Client: The target is a DUF3293 domain-containing protein from Aquimarina, possibly just one domain of it: METSLYNAYLETTYQISQGSLPISLKIGHKNGRFKKWCEEKKVLSWAIITAYNPYSMLCSNVENENRQQILKTYLVQNKLCSINALGVPADANWEAEKSLFIYNLTIDKAKQIGKLFEQNAIVYGNILTPPRLCVLVT

My starting design is a 63-residue minibinder: RRPAGPPDRRRARRRRRLRKALVGLPPEERRRRLAEYLAAIAPGISPAEIEFFADFFERRVRQ

Modelled complex:
Amino acid sequence: METSLYNAYLETTYQISQGSLPISLKIGHKNGRFKKWCEEKKVLSWAIITAYNPYSMLCSNVENENRQQILKTYLVQNKLCSINALGVPADANWEAEKSLFIYNLTIDKAKQIGKLFEQNAIVYGNILTPPRLCVLVT
Amino acid sequence: RRPAGPPDRRRARRRRRLRKALVGLPPEERRRRLAEYLAAIAPGISPAEIEFFADFFERRVRQ
Repeated sequence: METSLYNAYLETTYQISQGSLPISLKIGHKNGRFKKWCEEKKVLSWAIITAYNPYSMLCSNVENENRQQILKTYLVQNKLCSINALGVPADANWEAEKSLFIYNLTIDKAKQIGKLFEQNAIVYGNILTPPRLCVLVT
Repeated sequence: RRPAGPPDRRRARRRRRLRKALVGLPPEERRRRLAEYLAAIAPGISPAEIEFFADFFERRVRQ
């Protein structure tokens, strides 16, 4: 993955739609409110995965929404819980990207989902570590 | 997430070749080619996962 693309991921804010005040995460950063929320909800591990724009190829809004619905359907069939999320880029000229916060899954399962939906990377975390970027393509 | 750089050209080409190869193929052959692609991008894919994606891909081809 190119350095500029990697840095764009590091600068992205990931917003999890939880109640009236979303939880905001950044790769490499601890978050006390998120940690407390995970403890209360018994979230032991999680991934943020999008179905948008396979391999960073821009797709229409219609195609991207269809891909996101396929991801949601896949998660239901695999009995995986999720919450709506957004990837908000640091560059305000770029649109926020719909994602899903998927929880209580292994890193191997999270990587497999990301690969199946043709993504360059996913965000993964657990109770021991802050959010980290998992690169799926070499 | 919207990257600033160009798309992954190698993987974009593979994806594009799949779509071209599926045009005009019988349903059984389209399904076989799709299963091969999915296994290549996501090694260890299950038969149930192949079936899941095949159903959605077939619907898109018919539209």

Where does it sit?

Consultant: Binder helix 3 lays F52, F53 and F56 across a largely hydrophobic patch formed by target I70, Y74, L116 and F117. Helix 1 lies along the target loop carrying Y55 and M57, while binder R15 and Y37 meet target E118. All structures here, and all verdicts on whether binding rises, falls or holds, are computed rather than measured.

Client: Take R1A+R2E+F52L+F53L. R1 is peripheral, R2 rests on target W94, and both phenylalanines cover the patch. If built, would it beat the starting design?

Consultant: Probably not; they'd be even, so the start stays. A1 and E2 find no steady partners and L52 keeps only target Q77. L53 retains target Y74, L116 and F117, suggesting leucine can cover that spot.

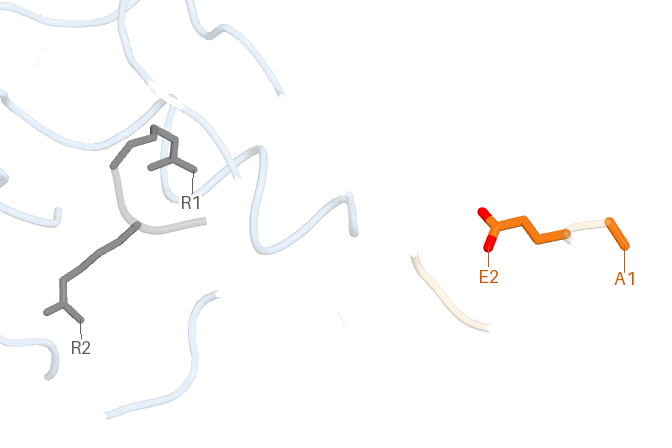
R1A and R2E, overlaid with no target residue nearby; close-ups show old side chains gray, new ones orange and target residues blue. These views use one predicted model apiece and draw its polar contacts as dashes; the description keeps to bonds found in a majority of the models.

Client: Y37 hydrogen-bonds to target E118 and lies against it. Is Y37W predicted to bind more tightly?

Consultant: No, less tightly, by prediction. W37 has no steady contact. The bulkier indole probably cannot place a donor where the tyrosine hydroxyl meets the carboxylate.

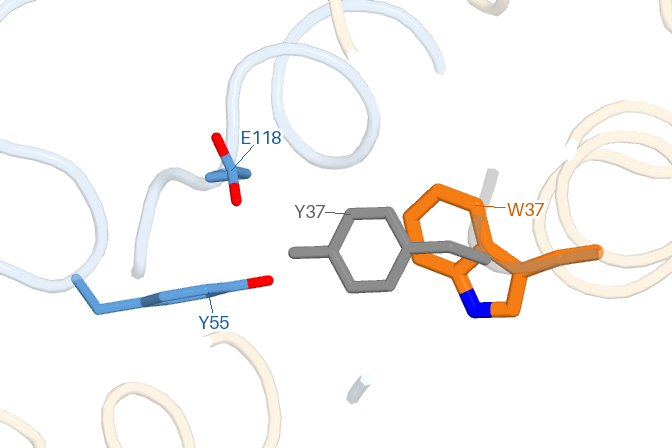
Y37W with target Y55 and E118.

Client: Does R1H+A42V+F53L improve the fit? R1 is peripheral, A42 touches target K115 and L116 and bonds to Q112 through its backbone, and F53 sits on the patch.

Consultant: No, predicted binding worsens. H1 reaches target E95 and L53 keeps its partners, but V42 loses the backbone bond. Branching may suit that loop poorly, though valine isn't tested alone.

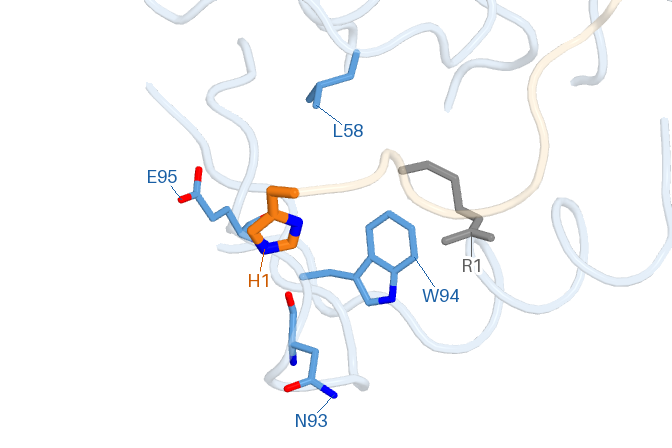
R1H, overlaid, with target W94 and E95.

Client: What does P3V+D8E+E49K do to complex formation? P3 grazes target S56 and W94, D8 shares a backbone bond with target Y55, and E49 bonds to target Y74 and K109.

Consultant: It is predicted to be strongly disfavoured. The binder docks differently, pairing E8 with target K72 and K49 with target E118. Reversing the charge beside target K109 plausibly contributes.

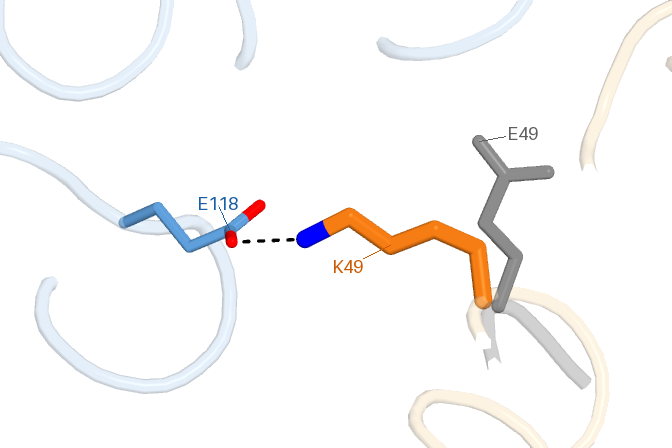
E49K, overlaid, with target E118.

Client: In R1Q+R15Y+F53Y+F56L, R1 is peripheral, R15 forms a salt bridge with target E118, and F53 and F56 cover the patch. Would it win?

Consultant: Probably not; it would fall far short. No reliable placement emerges, so contacts cannot say which replacement matters.

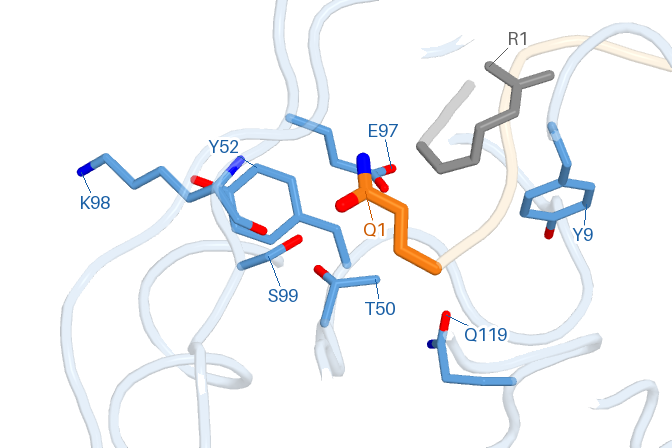
R1Q on the earlier pose, with target Y9, T50 and E97.

Client: Is P7Y+R11Q+R15G+F52L predicted to bind more tightly? P7 touches target M57, R11 target Y55 and V137, R15 target E118, and F52 the patch.

Consultant: No, it is expected to bind far less tightly. The binder shifts, Y7 meets target S56, and Q11 and G15 only skim the surface. Glycine may also destabilize helix 1.

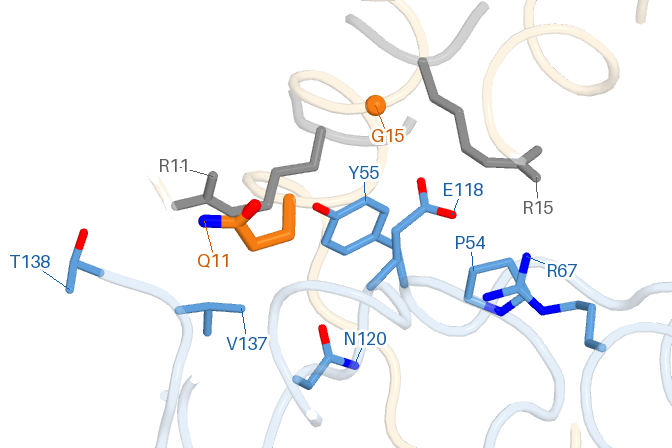
R11Q and R15G with target Y55, E118 and V137.

Client: F52 spans target I70, T73, Y74 and Q77. Does F52I alone improve complementarity?

Consultant: No, predicted binding is about unchanged, so the start stays. I52 loses steady contact, but the binder shifts, bringing F56 to target T73 and R19 to target E63, which may compensate.

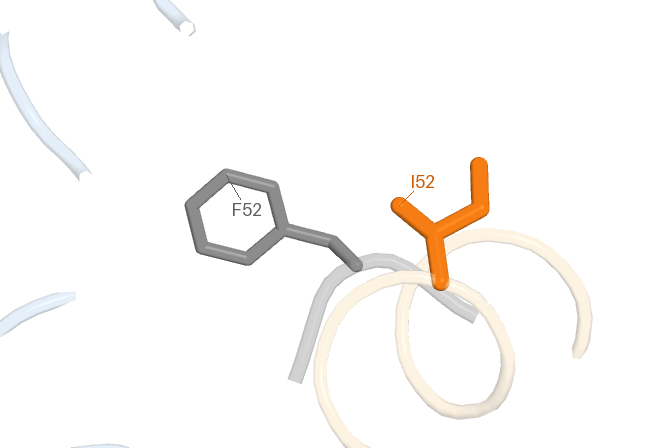
F52I, overlaid, with no target residue nearby.

Client: P7, in helix 1, rests on target M57. What is the forecast for P7A?

Consultant: Complex formation is predicted to be favoured, making this the best design so far. A7 has no steady contact, but the binder shifts: D8 trades its backbone bond for a bond to target N120, and R9 reaches target M57. Removing proline's rigid ring may let the helix settle better.

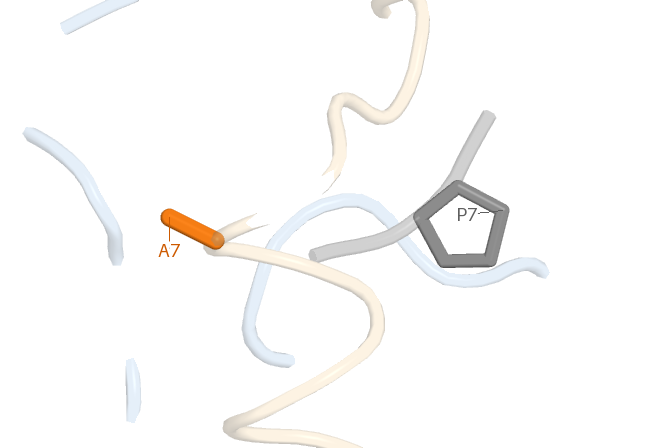
P7A, overlaid, with no target residue nearby.

Client: With P7A kept, would R2L+D8Y+R11T+R15V beat it? R2 now contacts target L5, Y9 and E97, D8 target Y55 and N120, R11 target Y55, V137 and T138, and R15 target E118.

Consultant: Probably not; it would fall short. L2 and Y8 gain hydrophobic contacts around target L5, but the polar bonds of all four positions vanish, as does Y37's bond to target E118. The new packing apparently doesn't repay that.

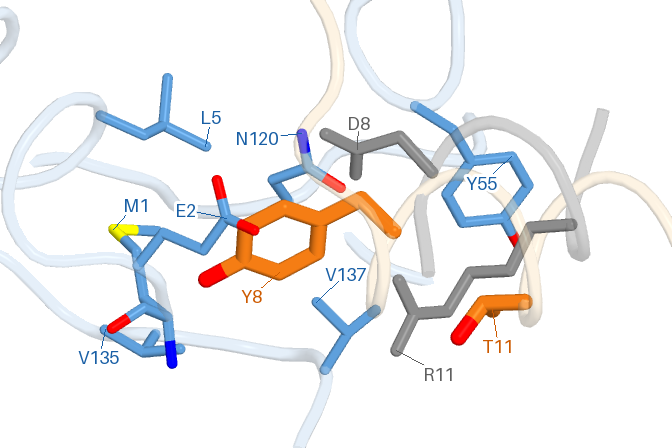
D8Y and R11T with target L5, Y55, N120 and V137.

Client: Is P3V+P6E+R15W+F53N expected to bind more tightly? The prolines hardly reach the target, R15 pairs with target E118, and F53 covers target L116 and F117.

Consultant: No, far less tightly in the prediction, with no trustworthy arrangement. Polar asparagine against hydrophobic residues is one suspect.

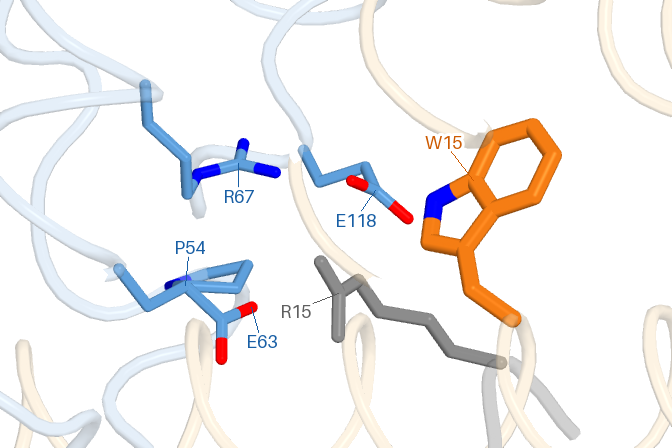
R15W on the earlier pose, with target R67 and E118.

Client: Does P3E+A4W+E49Q+F52G improve the fit? P3 is peripheral, A4 touches target S56, E49 bonds to target Y74 and K109, and F52 covers the patch.

Consultant: No, predicted binding worsens sharply, and the placement is uncertain. Losing the charge at 49 or putting glycine into helix 3 could contribute.

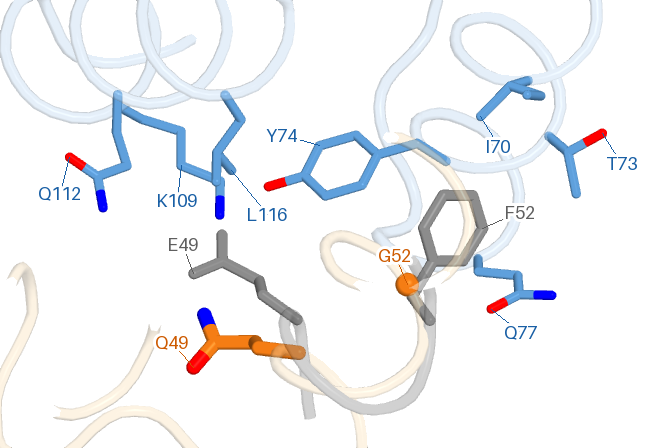
E49Q and F52G on the earlier pose, with target Y74 and K109.

Client: How does R2Y+I41K+G44L affect complex formation? R2 contacts target L5, Y9 and E97, I41 touches target E118, and G44 brushes target Q112.

Consultant: It is predicted to be disfavoured. Y2 gains a bond to target T12, but K41 and L44 contribute little, and A42 loses its bond to target Q112. That binder loop may be disturbed.

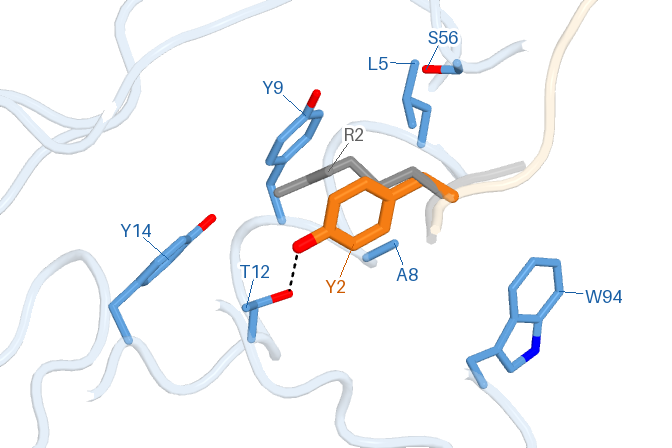
R2Y with target L5, A8, Y9 and T12.

Client: Would D8S+I45V+E49D beat the best design so far? D8 contacts target Y55 and N120, I45 target L116, and E49 target Y74 and K109.

Consultant: Most likely, yes, and all three carry forward. S8 still bonds to target N120, V45 keeps target L116, and D49 holds target Y74 while also reaching L116. Shorter side chains may fit more snugly, but none earns individual credit.

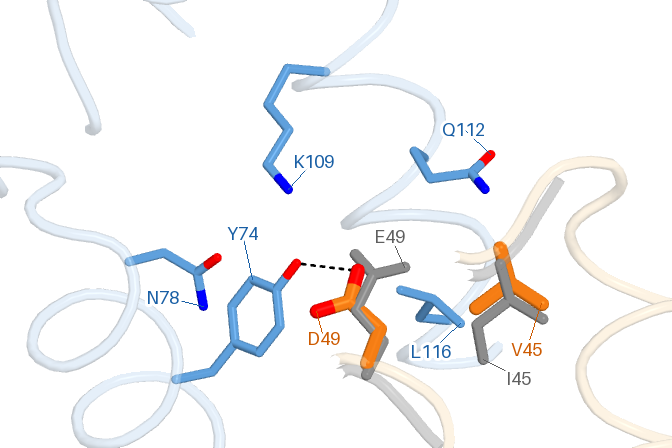
E49D and I45V with target Y74, K109 and L116.

Client: Is A12N+R16Y+F53M+R60Q predicted to bind more tightly than that? A12 touches target M57, R16 has no steady partner, F53 covers the patch, and R60 grazes target N66.

Consultant: No, far less tightly, by prediction. N12 bonds to the backbone of target Y55 and M53 stays on the patch, but A42 and P43 lose their bonds to target Q112, and V45 leaves target L116. That loosened loop may be the cost.

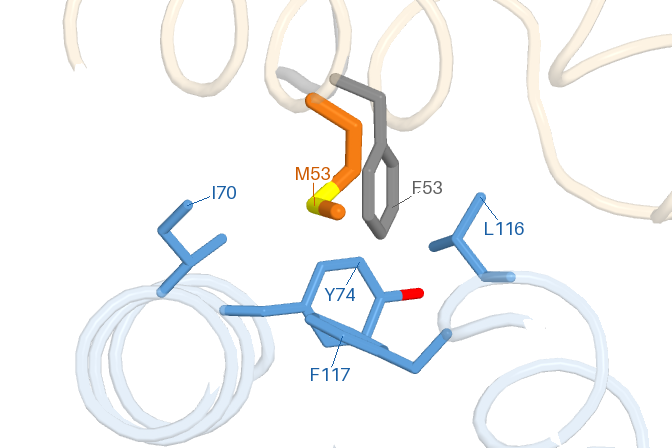
F53M with target I70, Y74, L116 and F117.

Client: Does R1H+S8H+R15K+D49A improve complementarity? R1 touches target W94 and E97, while S8, R15 and D49 bond to target N120, E118 and Y74, respectively.

Consultant: No, predicted binding worsens greatly, with no dependable docking. Alanine cannot supply D49's hydrogen bond, though the cause remains unresolved.

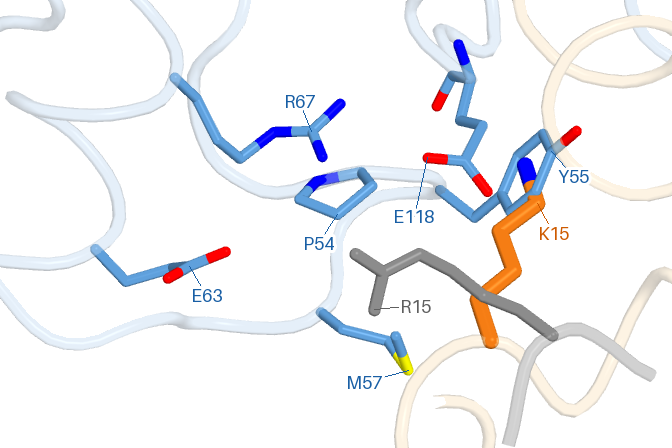
R15K on the earlier pose, with target R67 and E118.

Client: What about R2P+R11M+R15A+A39R? R2 now grazes target S4 and W94, R11 lies on target Y55 and V137, R15 pairs with target E118 near R67, and A39 has no steady partner.

Consultant: Complex formation is predicted to be favoured, so all four join the best design so far. P2 nestles against target L5, A8 and Y9, M11 keeps its predecessor's partners, and R39 stays free. A15 surrenders the salt bridge but removes a positive charge near target R67. Nonpolar packing and reduced repulsion may both help.

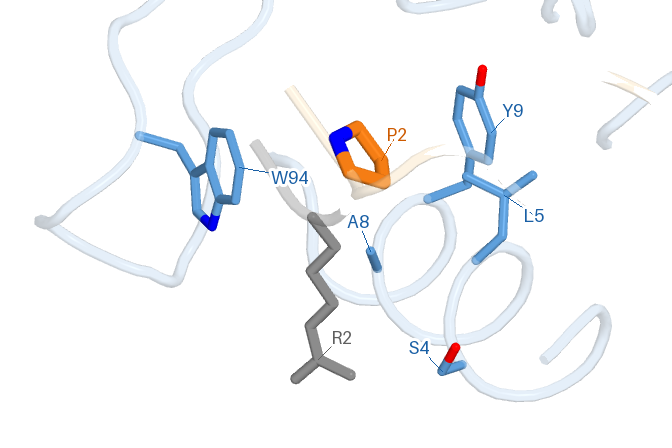
R2P with target L5, A8 and Y9.

Client: Would P2R+F52L+F53Y+R60H beat that? P2 sits by target L5, A8 and Y9, the phenylalanines cover the patch, and R60 pairs with target E63.

Consultant: Probably not; it would fall short. R2 finds bonds to target Y14 and S56, but L52 covers less, Y53 leaves target Y74, and H60 loses the salt bridge. Those losses may outweigh the gains.

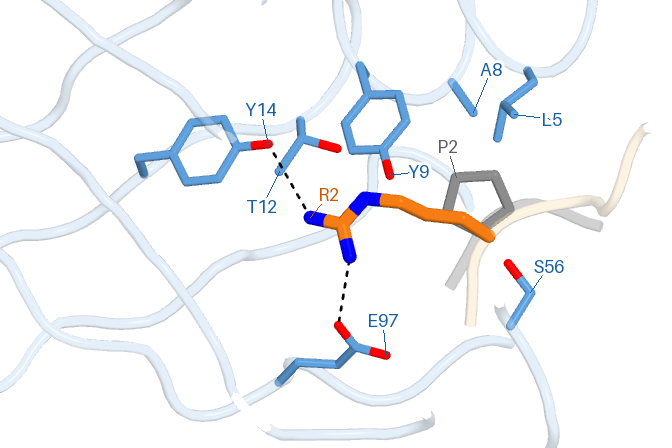
P2R with target L5, Y9, Y14 and S56.

Client: Is R1Q+A7V+I41L+F53T predicted to bind more tightly? R1 pairs with target E97, A7 touches target V137 and T138, I41 is marginal, and F53 covers the patch.

Consultant: No, it is expected to bind far less tightly. The binder shifts, Q1, V7 and L41 lack steady contacts, and T53 moves to target N126 and L128. Threonine may be too small and polar for the patch.

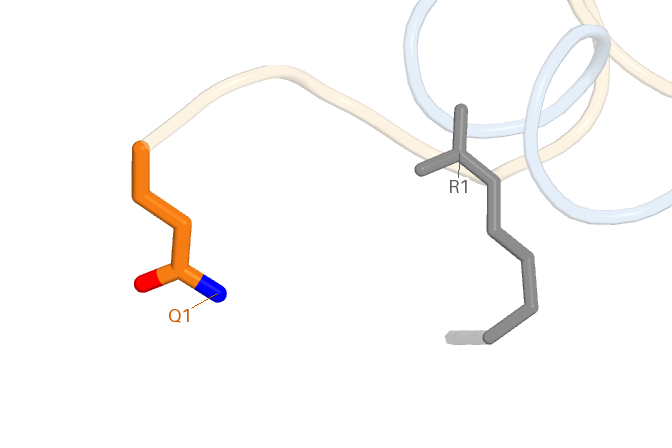
R1Q, overlaid, with no target residue nearby.

Client: Which design is best overall?

Consultant: The one carrying R2P+P7A+D8S+R11M+R15A+A39R+I45V+E49D, predicted to bind far better than the start, with a confidently modelled interface: RPPAGPASRRMARRARRLRKALVGLPPEERRRRLAEYLRAIAPGVSPADIEFFADFFERRVRQ

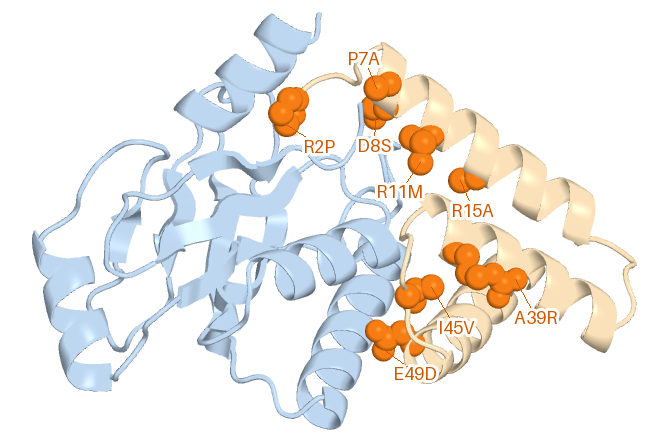
The final complex, target pale blue and binder pale orange, with changed side chains as orange spheres.

Client: So what does this target want?

Consultant: The predictions favour hydrophobic cover for target I70, Y74, L116 and F117, supplied by binder F52, F53, F56 and V45. Position 52 tolerates isoleucine, and leucine at 53 appears in one even design. Every design with a polar residue at 53 fares worse, though always alongside other replacements.

Around that patch, they favour tyrosine at 37 for target E118, a short acid at 49 for target Y74 and K109, and a loop backbone that reaches target Q112. Binder R1 and R60 add salt bridges to target E97 and E63.

Toward the binder's N-terminus, the preferred combination is proline at 2 against target L5, A8 and Y9, alanine at 7 and 15, serine at 8 for target N120, and methionine at 11 on target Y55 and V137.

Avoid tryptophan at 37 and proline at 7, the clearest lessons because each comes from a single replacement. Be wary, on weaker evidence, of removing the acid at 49 or putting glycine into the helices.